Binding this site on N-acetylmuramoyl-L-alanine amidase posed a problem of mixed chemistry. Its short strands and loops place aliphatic and aromatic side chains among asparagines, basic residues and exposed backbone, so a nanobody had to cover nonpolar surface while satisfying nearby polar groups. All structures and outcomes described here came from computational predictions evaluated at the interface, not from measurements.

Target sequence: MPAGYTLDKNNVPYKKETGYYTVANVKGNNVRDGYSTNSRITGVLPNNATIKYDGAYCINGYRWITYIANNGQRCYIATGEVDKAGNRISSFGNFSAL

Starting nanobody (VHH) sequence: DVQLVESGGGSVQAGGSLRLSCAASGKTSNIAAMGWFRQAPGKEREGVAAGSTFDGSTYYADSVKGRFTVSLDNAENTVYLQMNSLKPEDTALYYCAAIDSRRRSPSPLKDFDYWGQGTQVTVSS

Computed backbone of the complex, before any changes:
Amino acid sequence: MPAGYTLDKNNVPYKKETGYYTVANVKGNNVRDGYSTNSRITGVLPNNATIKYDGAYCINGYRWITYIANNGQRCYIATGEVDKAGNRISSFGNFSAL
Amino acid sequence: DVQLVESGGGSVQAGGSLRLSCAASGKTSNIAAMGWFRQAPGKEREGVAAGSTFDGSTYYADSVKGRFTVSLDNAENTVYLQMNSLKPEDTALYYCAAIDSRRRSPSPLKDFDYWGQGTQVTVSS
Repeated sequence: MPAGYTLDKNNVPYKKETGYYTVANVKGNNVRDGYSTNSRITGVLPNNATIKYDGAYCINGYRWITYIANNGQRCYIATGEVDKAGNRISSFGNFSAL
Repeated sequence: DVQLVESGGGSVQAGGSLRLSCAASGKTSNIAAMGWFRQAPGKEREGVAAGSTFDGSTYYADSVKGRFTVSLDNAENTVYLQMNSLKPEDTALYYCAAIDSRRRSPSPLKDFDYWGQGTQVTVSS
């Protein structure tokens, strides 16, 4: 389990974290209704777009950020690949503090 | 099996406004998101703005935030881009694009499924 993460009630590694994420990929970053690449795509964060997030998950081979959309639904974005120990292998964007 | 047609491009002085439209036709019932991209000569195509038909969320590139507004009219299958306070650096070919919610995507990153032909926006100083 990666440093700073704790297991939530579903045994998923979770970390409360607030920050900004800016996409650095010409393809864009899928926005989903869950922390799996099998979850429904509900939008796309285009290249150079920035979103504020309020938490992170480490599951299913990725580090995910999460935030509440305008309609109150929780959204998830995979921001980079992780290994089995949760170490970051890649990033699809840049992070910045509040 | 979705066709996107942009309109509303043109020439304007710096500080001016333009409104782009993109009408979708064909099998549009499963469009999950629509967005706008732009490409200036000699530059890579970049994302500008996108809107979700699912939850109404909108997303903007930092360079246009506060000046551009994306909106969707689901009844008309049309996405708009209101461009205010235009600058010469906004000069580009603007493309409409859309994502089909029925297509599974095993990747966190995806090109949009459908693209329009583009509409030129020229901002003179």

Residues are numbered sequentially along each chain, not by an antibody scheme. Each variant was made from the current lead, the best design up to that point, and compared with it.

F112Q was a predicted setback. In the binder's CDR3, Phe112 had rested against target Val44, which glutamine only grazed, and binder contacts with target Asn48 and Lys27 also disappeared. A polar amide was probably a poor substitute for a ring beside valine.

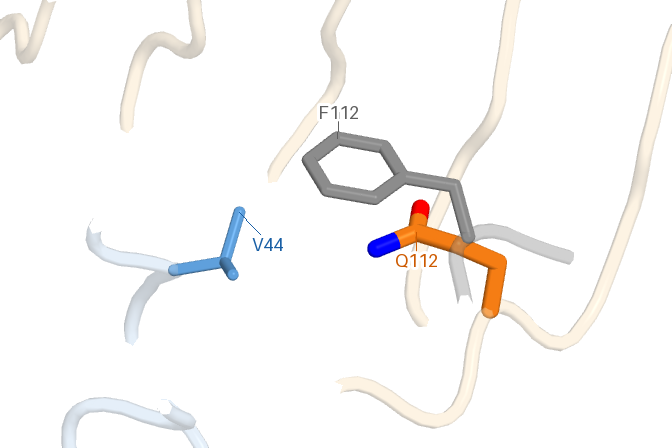
F112Q beside target Val44, with the old side chain gray, the new one orange and target residues blue, as in all close-ups. Here and below, any dashes link polar atoms that lie close in one sampled model; a bond that most other predictions lack is treated as absent in the text.

The S105Y form was predicted to perform on a par with the current lead and was not retained. This CDR3 position hydrogen-bonded to target Arg32 through its backbone, which tyrosine did equally well without adding contacts.

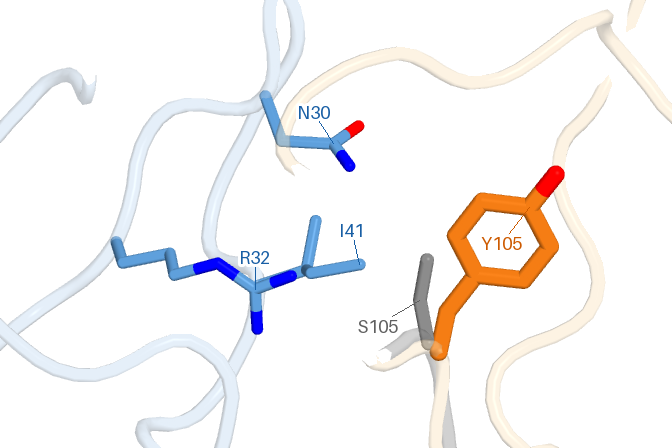
S105Y with target Asn30, Arg32 and Ile41.

The Y59I/R104T variant was expected to bind far worse, and it could not be placed reliably on the target. In CDR2, Tyr59 had lain against target Leu45, Pro46, Ile51 and Tyr67 and hydrogen-bonded to Tyr67, while Arg104 in CDR3 had bonded to target Asn38. Either loss could have contributed.

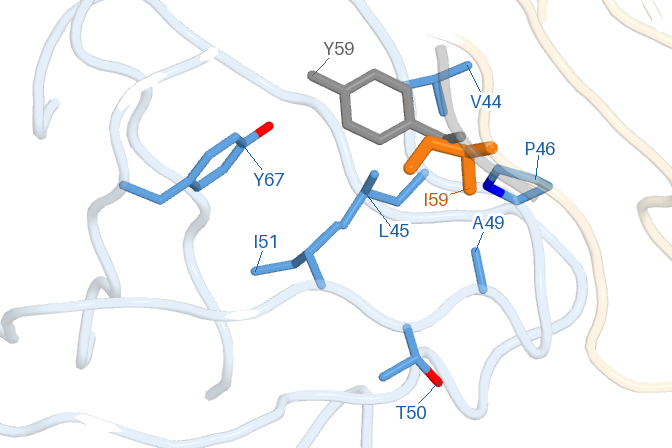
Y59I with target Leu45, Pro46, Ile51 and Tyr67.

For R104S/L109I, the prediction was a setback. Ser104 had no stable partner in place of target Asn38, whereas Ile109 in CDR3 kept leucine's contacts with target Asn25, Lys27, Asn29 and Phe92. Elsewhere, backbone hydrogen bonds to target Asn71 and Asn30 appeared, and binder Ala50 left target Pro46. Neither replacement could be blamed individually.

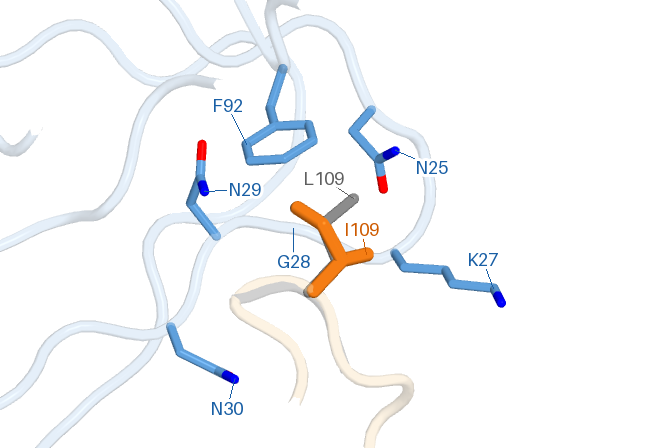
L109I with target Asn25, Lys27, Asn29 and Phe92.

In the model, the S52I form fared worse than the current lead, with no dependable binding geometry. Ser52 in CDR2 had hydrogen-bonded to the backbone of target Thr42. Isoleucine lacks the hydroxyl and adds bulk, probably a poor fit so near the target's main chain.

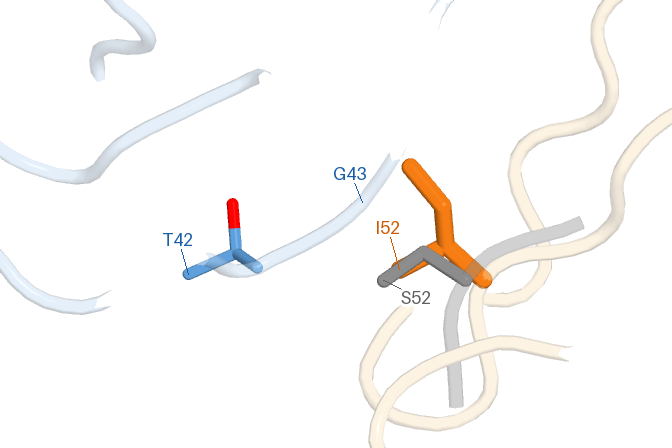
S52I with target Thr42 and Gly43.

The A33L/R104Y variant was predicted to bind much more weakly, and its orientation was uncertain. Ala33 in CDR1 had just reached target Gly43 and Val44. Leucine may have crowded that strand, but the simultaneous removal of Arg104 left the cause open.

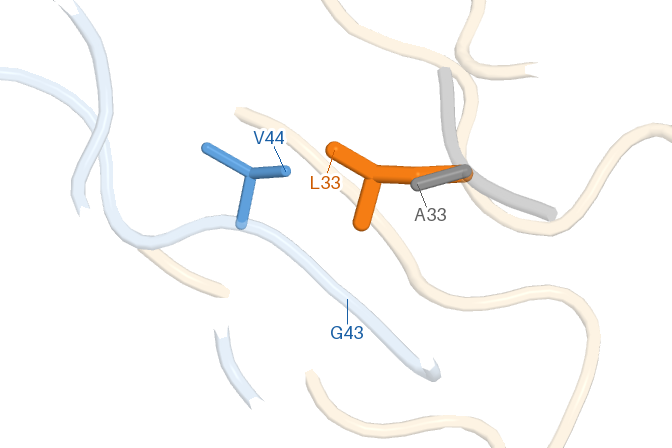
A33L with target Gly43 and Val44.

L109R/D111S amounted to a large computed setback, without a well-defined complex. Binder Leu109 had contacted target Phe92 and Lys27, and Asp111 in CDR3 had also adjoined Lys27. Adding a positive charge and removing a negative one beside that lysine was plausibly unfavorable.

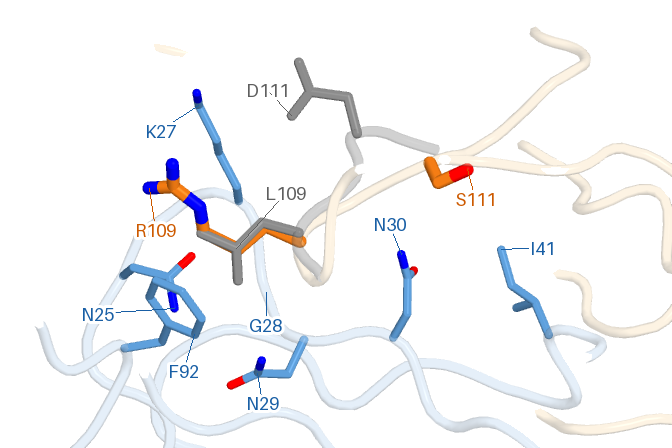
L109R/D111S with target Lys27, Asn29 and Phe92.

Against the target, the R104K/P108Y form was modelled as far inferior to the current lead and had no reliable placement. Pro108 in CDR3 had nestled against target Tyr62, Ala78 and Phe92, its backbone paired with that of Asn30. Tyrosine may have been too large there, although the lysine's effect was not separated.

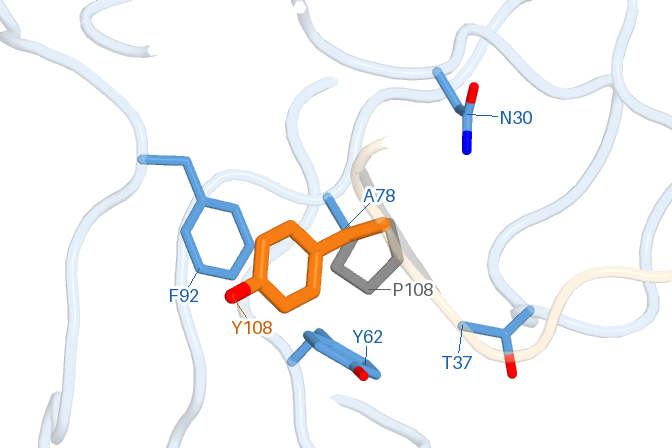
P108Y with target Asn30, Tyr62, Ala78 and Phe92.

The L109E variant was expected to bind far worse, again with an unresolved orientation. This single replacement suggested that a carboxylate could not take over leucine's place against target Phe92, even with target Lys27 nearby. The cost of stripping water from a charged group was a likely reason.

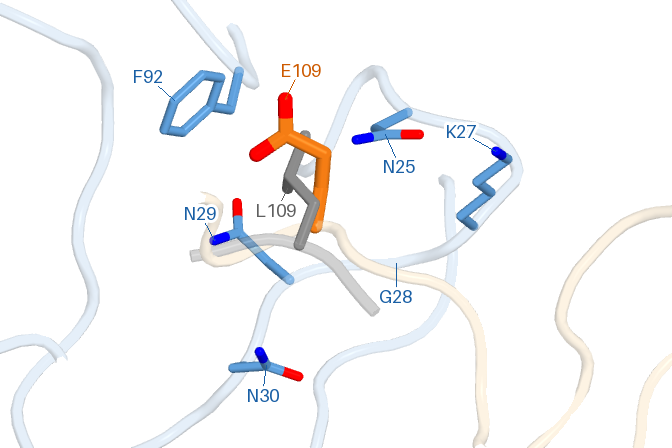
L109E with target Asn25, Lys27 and Phe92.

K110P was a predicted improvement and became the current lead. Lys110 in CDR3 had only brushed the target, whereas proline lay against target Lys27, Gly28, Asn29, Asn30 and Val44. The backbone of binder Leu109 gained a hydrogen bond to Asn30, although contacts with target Asn25 and Pro46 were lost, as was the bond from binder Arg104 to target Asn38. Proline probably stiffened the loop in a close-fitting shape while removing a positive charge near Lys27.

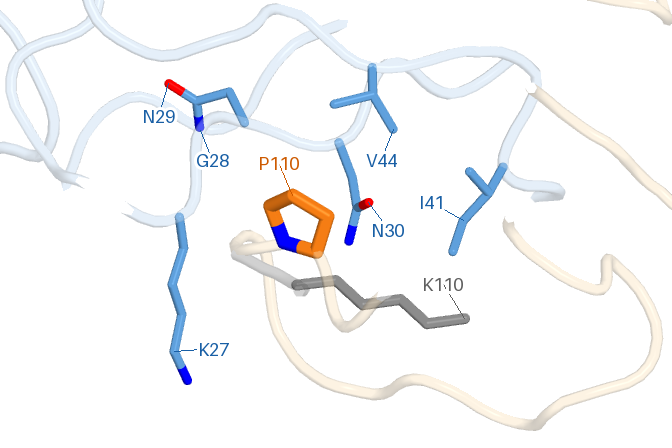
K110P with target Lys27, Gly28, Asn29, Asn30 and Val44.

The F54L form performed about as well as the current lead in the prediction and was not kept. Leucine preserved this CDR2 position's packing against target Arg40 and Thr42, and binder Asp62 gained contact with target Asn48. An aromatic ring seemed unnecessary for that packing.

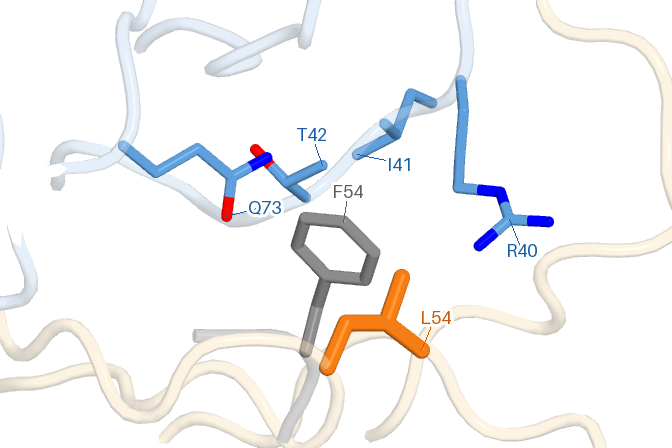
F54L with target Arg40, Thr42 and Gln73.

The A33V variant was predicted to bind far better and was carried forward. Binder Ala33 had been resting on target Gly43, and valine extended the contact to Val44, apparently filling a small gap. Framework Asp62 also settled against target Asn48 and Ala49 and bonded to the Thr50 backbone. These gains evidently outweighed the loss of binder Ile99's contact with Val44 and of a salt bridge between binder Asp111 and target Lys27.

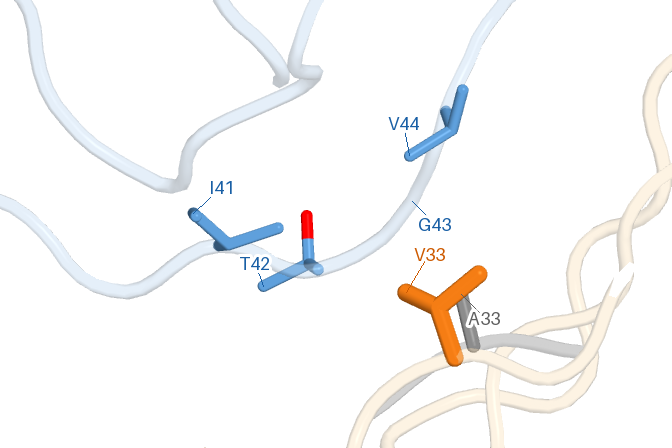
A33V with target Gly43 and Val44.

F54H/L109H gave a computed improvement, and both replacements entered the current lead. Like phenylalanine, binder His54 touched target Thr42, but it also hydrogen-bonded to target Arg40 and Gln73. Binder His109 kept leucine's contacts with target Lys27, Phe92 and Asn30, reached Asn25 and bonded to the Gly28 backbone, while binder Pro108 lost touch with target Ala78. Imidazole can both pack and hydrogen-bond without a full charge, which may have suited these mixed surfaces, though neither histidine was tested alone.

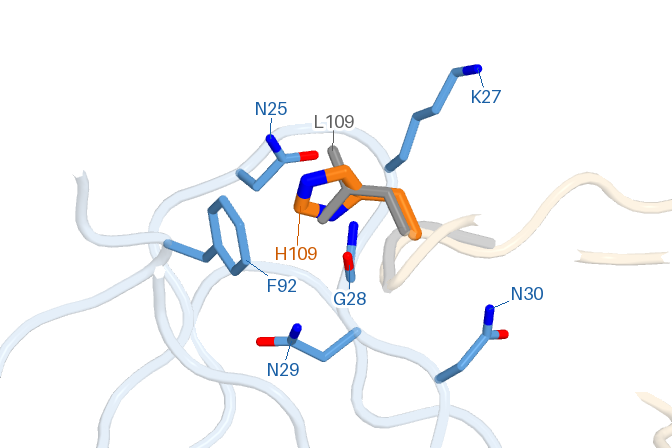
L109H with target Asn25, Lys27, Gly28, Asn30 and Phe92.

The S57Q form was modelled as level with the current lead and was not adopted. Ser57 in CDR2 had skimmed target Ala69 and Asn71, and glutamine made firmer contact with Ala69. Binder His54, however, lost its interactions with target Thr42 and Gln73, perhaps cancelling the gain.

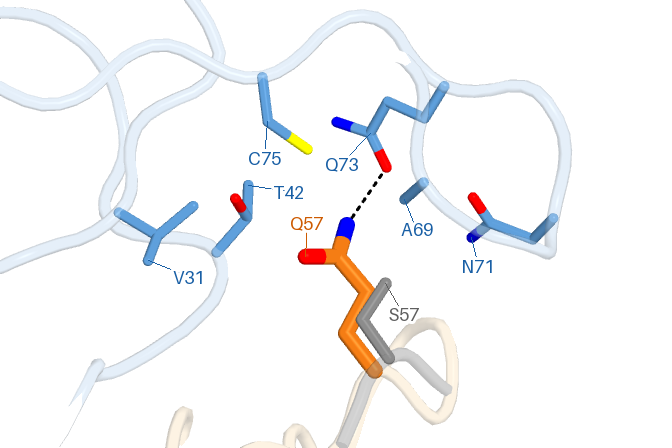
S57Q with target Thr42, Ala69, Asn71 and Gln73.

The S105G variant was expected to bind less well. The backbone hydrogen bond from binder position 105 to target Arg32 gave way to a marginal contact, and binder His54 lost its bond to target Gln73. Since serine and tyrosine both supported the Arg32 bond, glycine's flexibility was the likely liability.

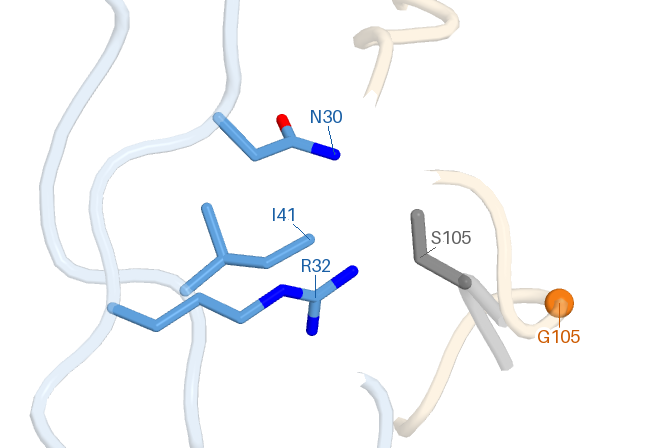
S105G with target Asn30, Arg32 and Ile41.

Y59L/P110V was a large predicted setback and yielded no trustworthy arrangement of the complex. It removed both binder Tyr59, which by then covered target Val31, Val44, Leu45, Ile51 and Tyr67, and the proline fitted against target Lys27 through Asn30. Their separate costs could not be determined.

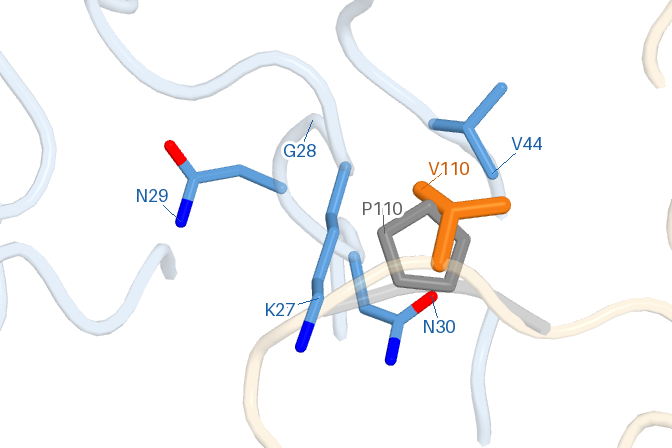
P110V with target Lys27, Gly28, Asn29, Asn30 and Val44.

In the prediction, the Y59W form fell far below the current lead. Tryptophan touched only target Pro46, giving up tyrosine's hydrophobic contacts and its hydrogen bond to target Tyr67. Binder Asp62 also lost its packing on target Asn48 and its bond to the Thr50 backbone. The indole was probably too large to occupy tyrosine's position.

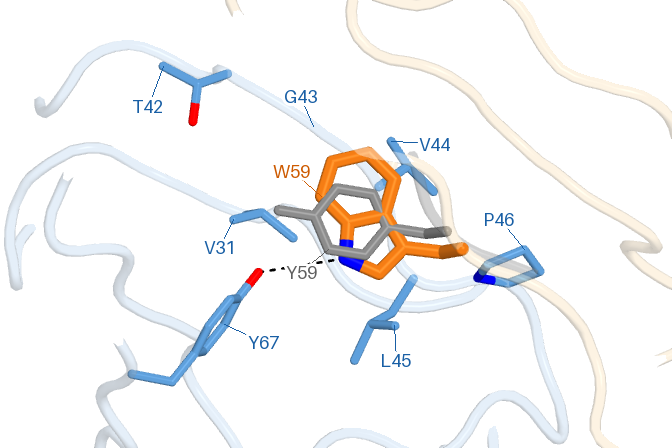
Y59W with target Val31, Val44, Leu45, Pro46 and Tyr67.

The D55Q/Y59F variant was predicted to bind worse. In CDR2, Gln55 kept aspartate's backbone bond to target Asn71, reached Thr42 and bonded to Gln73, while binder His54 lost those latter two partners. Phe59 retained target Val31, Val44 and Leu45 and touched Gly43, but lost Ile51 and Tyr67. The missing hydroxyl may have mattered, although the accompanying replacement prevented a firm attribution.

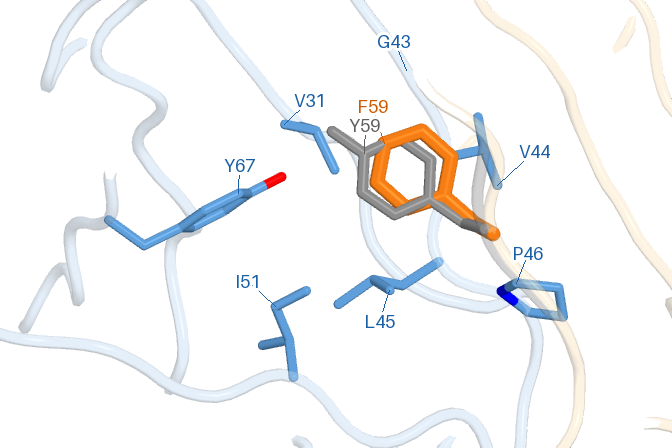
Y59F with target Val31, Val44, Leu45, Ile51 and Tyr67.

The best design overall carried A33V/F54H/L109H/K110P. It was predicted to bind far better than the starting nanobody, and its interface was modelled with confidence.

Final sequence: DVQLVESGGGSVQAGGSLRLSCAASGKTSNIAVMGWFRQAPGKEREGVAAGSTHDGSTYYADSVKGRFTVSLDNAENTVYLQMNSLKPEDTALYYCAAIDSRRRSPSPHPDFDYWGQGTQVTVSS

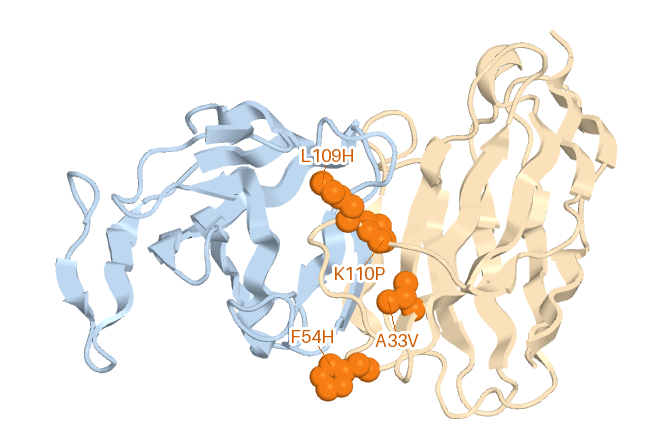
The final complex, with the target pale blue, the binder pale orange and side chains that differ from the start as orange spheres.

Overall, the predictions favored closely sized nonpolar groups combined with hydrogen bonds, many involving backbone. Along the target strand from Thr42 to Leu45, they favored a small hydroxyl at binder position 52, valine at 33 and phenylalanine at 112. Tyrosine at 59 both covered the hydrophobic patch and bonded to target Tyr67, and framework Asp62 held target Asn48 through Thr50. In CDR3, the backbone of residues 105 to 109 engaged target Asn30, Arg32 and Thr37, with Pro108 against target Tyr62 and Phe92 and Pro110 against Lys27 through Asn30. Histidines at binder positions 54 and 109 were favored as a pair where packing and polar partners met.

The predictions argued against isoleucine at binder position 52, tryptophan at 59, glycine at 105, glutamate at 109 and glutamine at 112. Other replacements of Tyr59, replacements of either proline, leucine at 33 and arginine at 109 also fared poorly, but were seen only in combination with another change.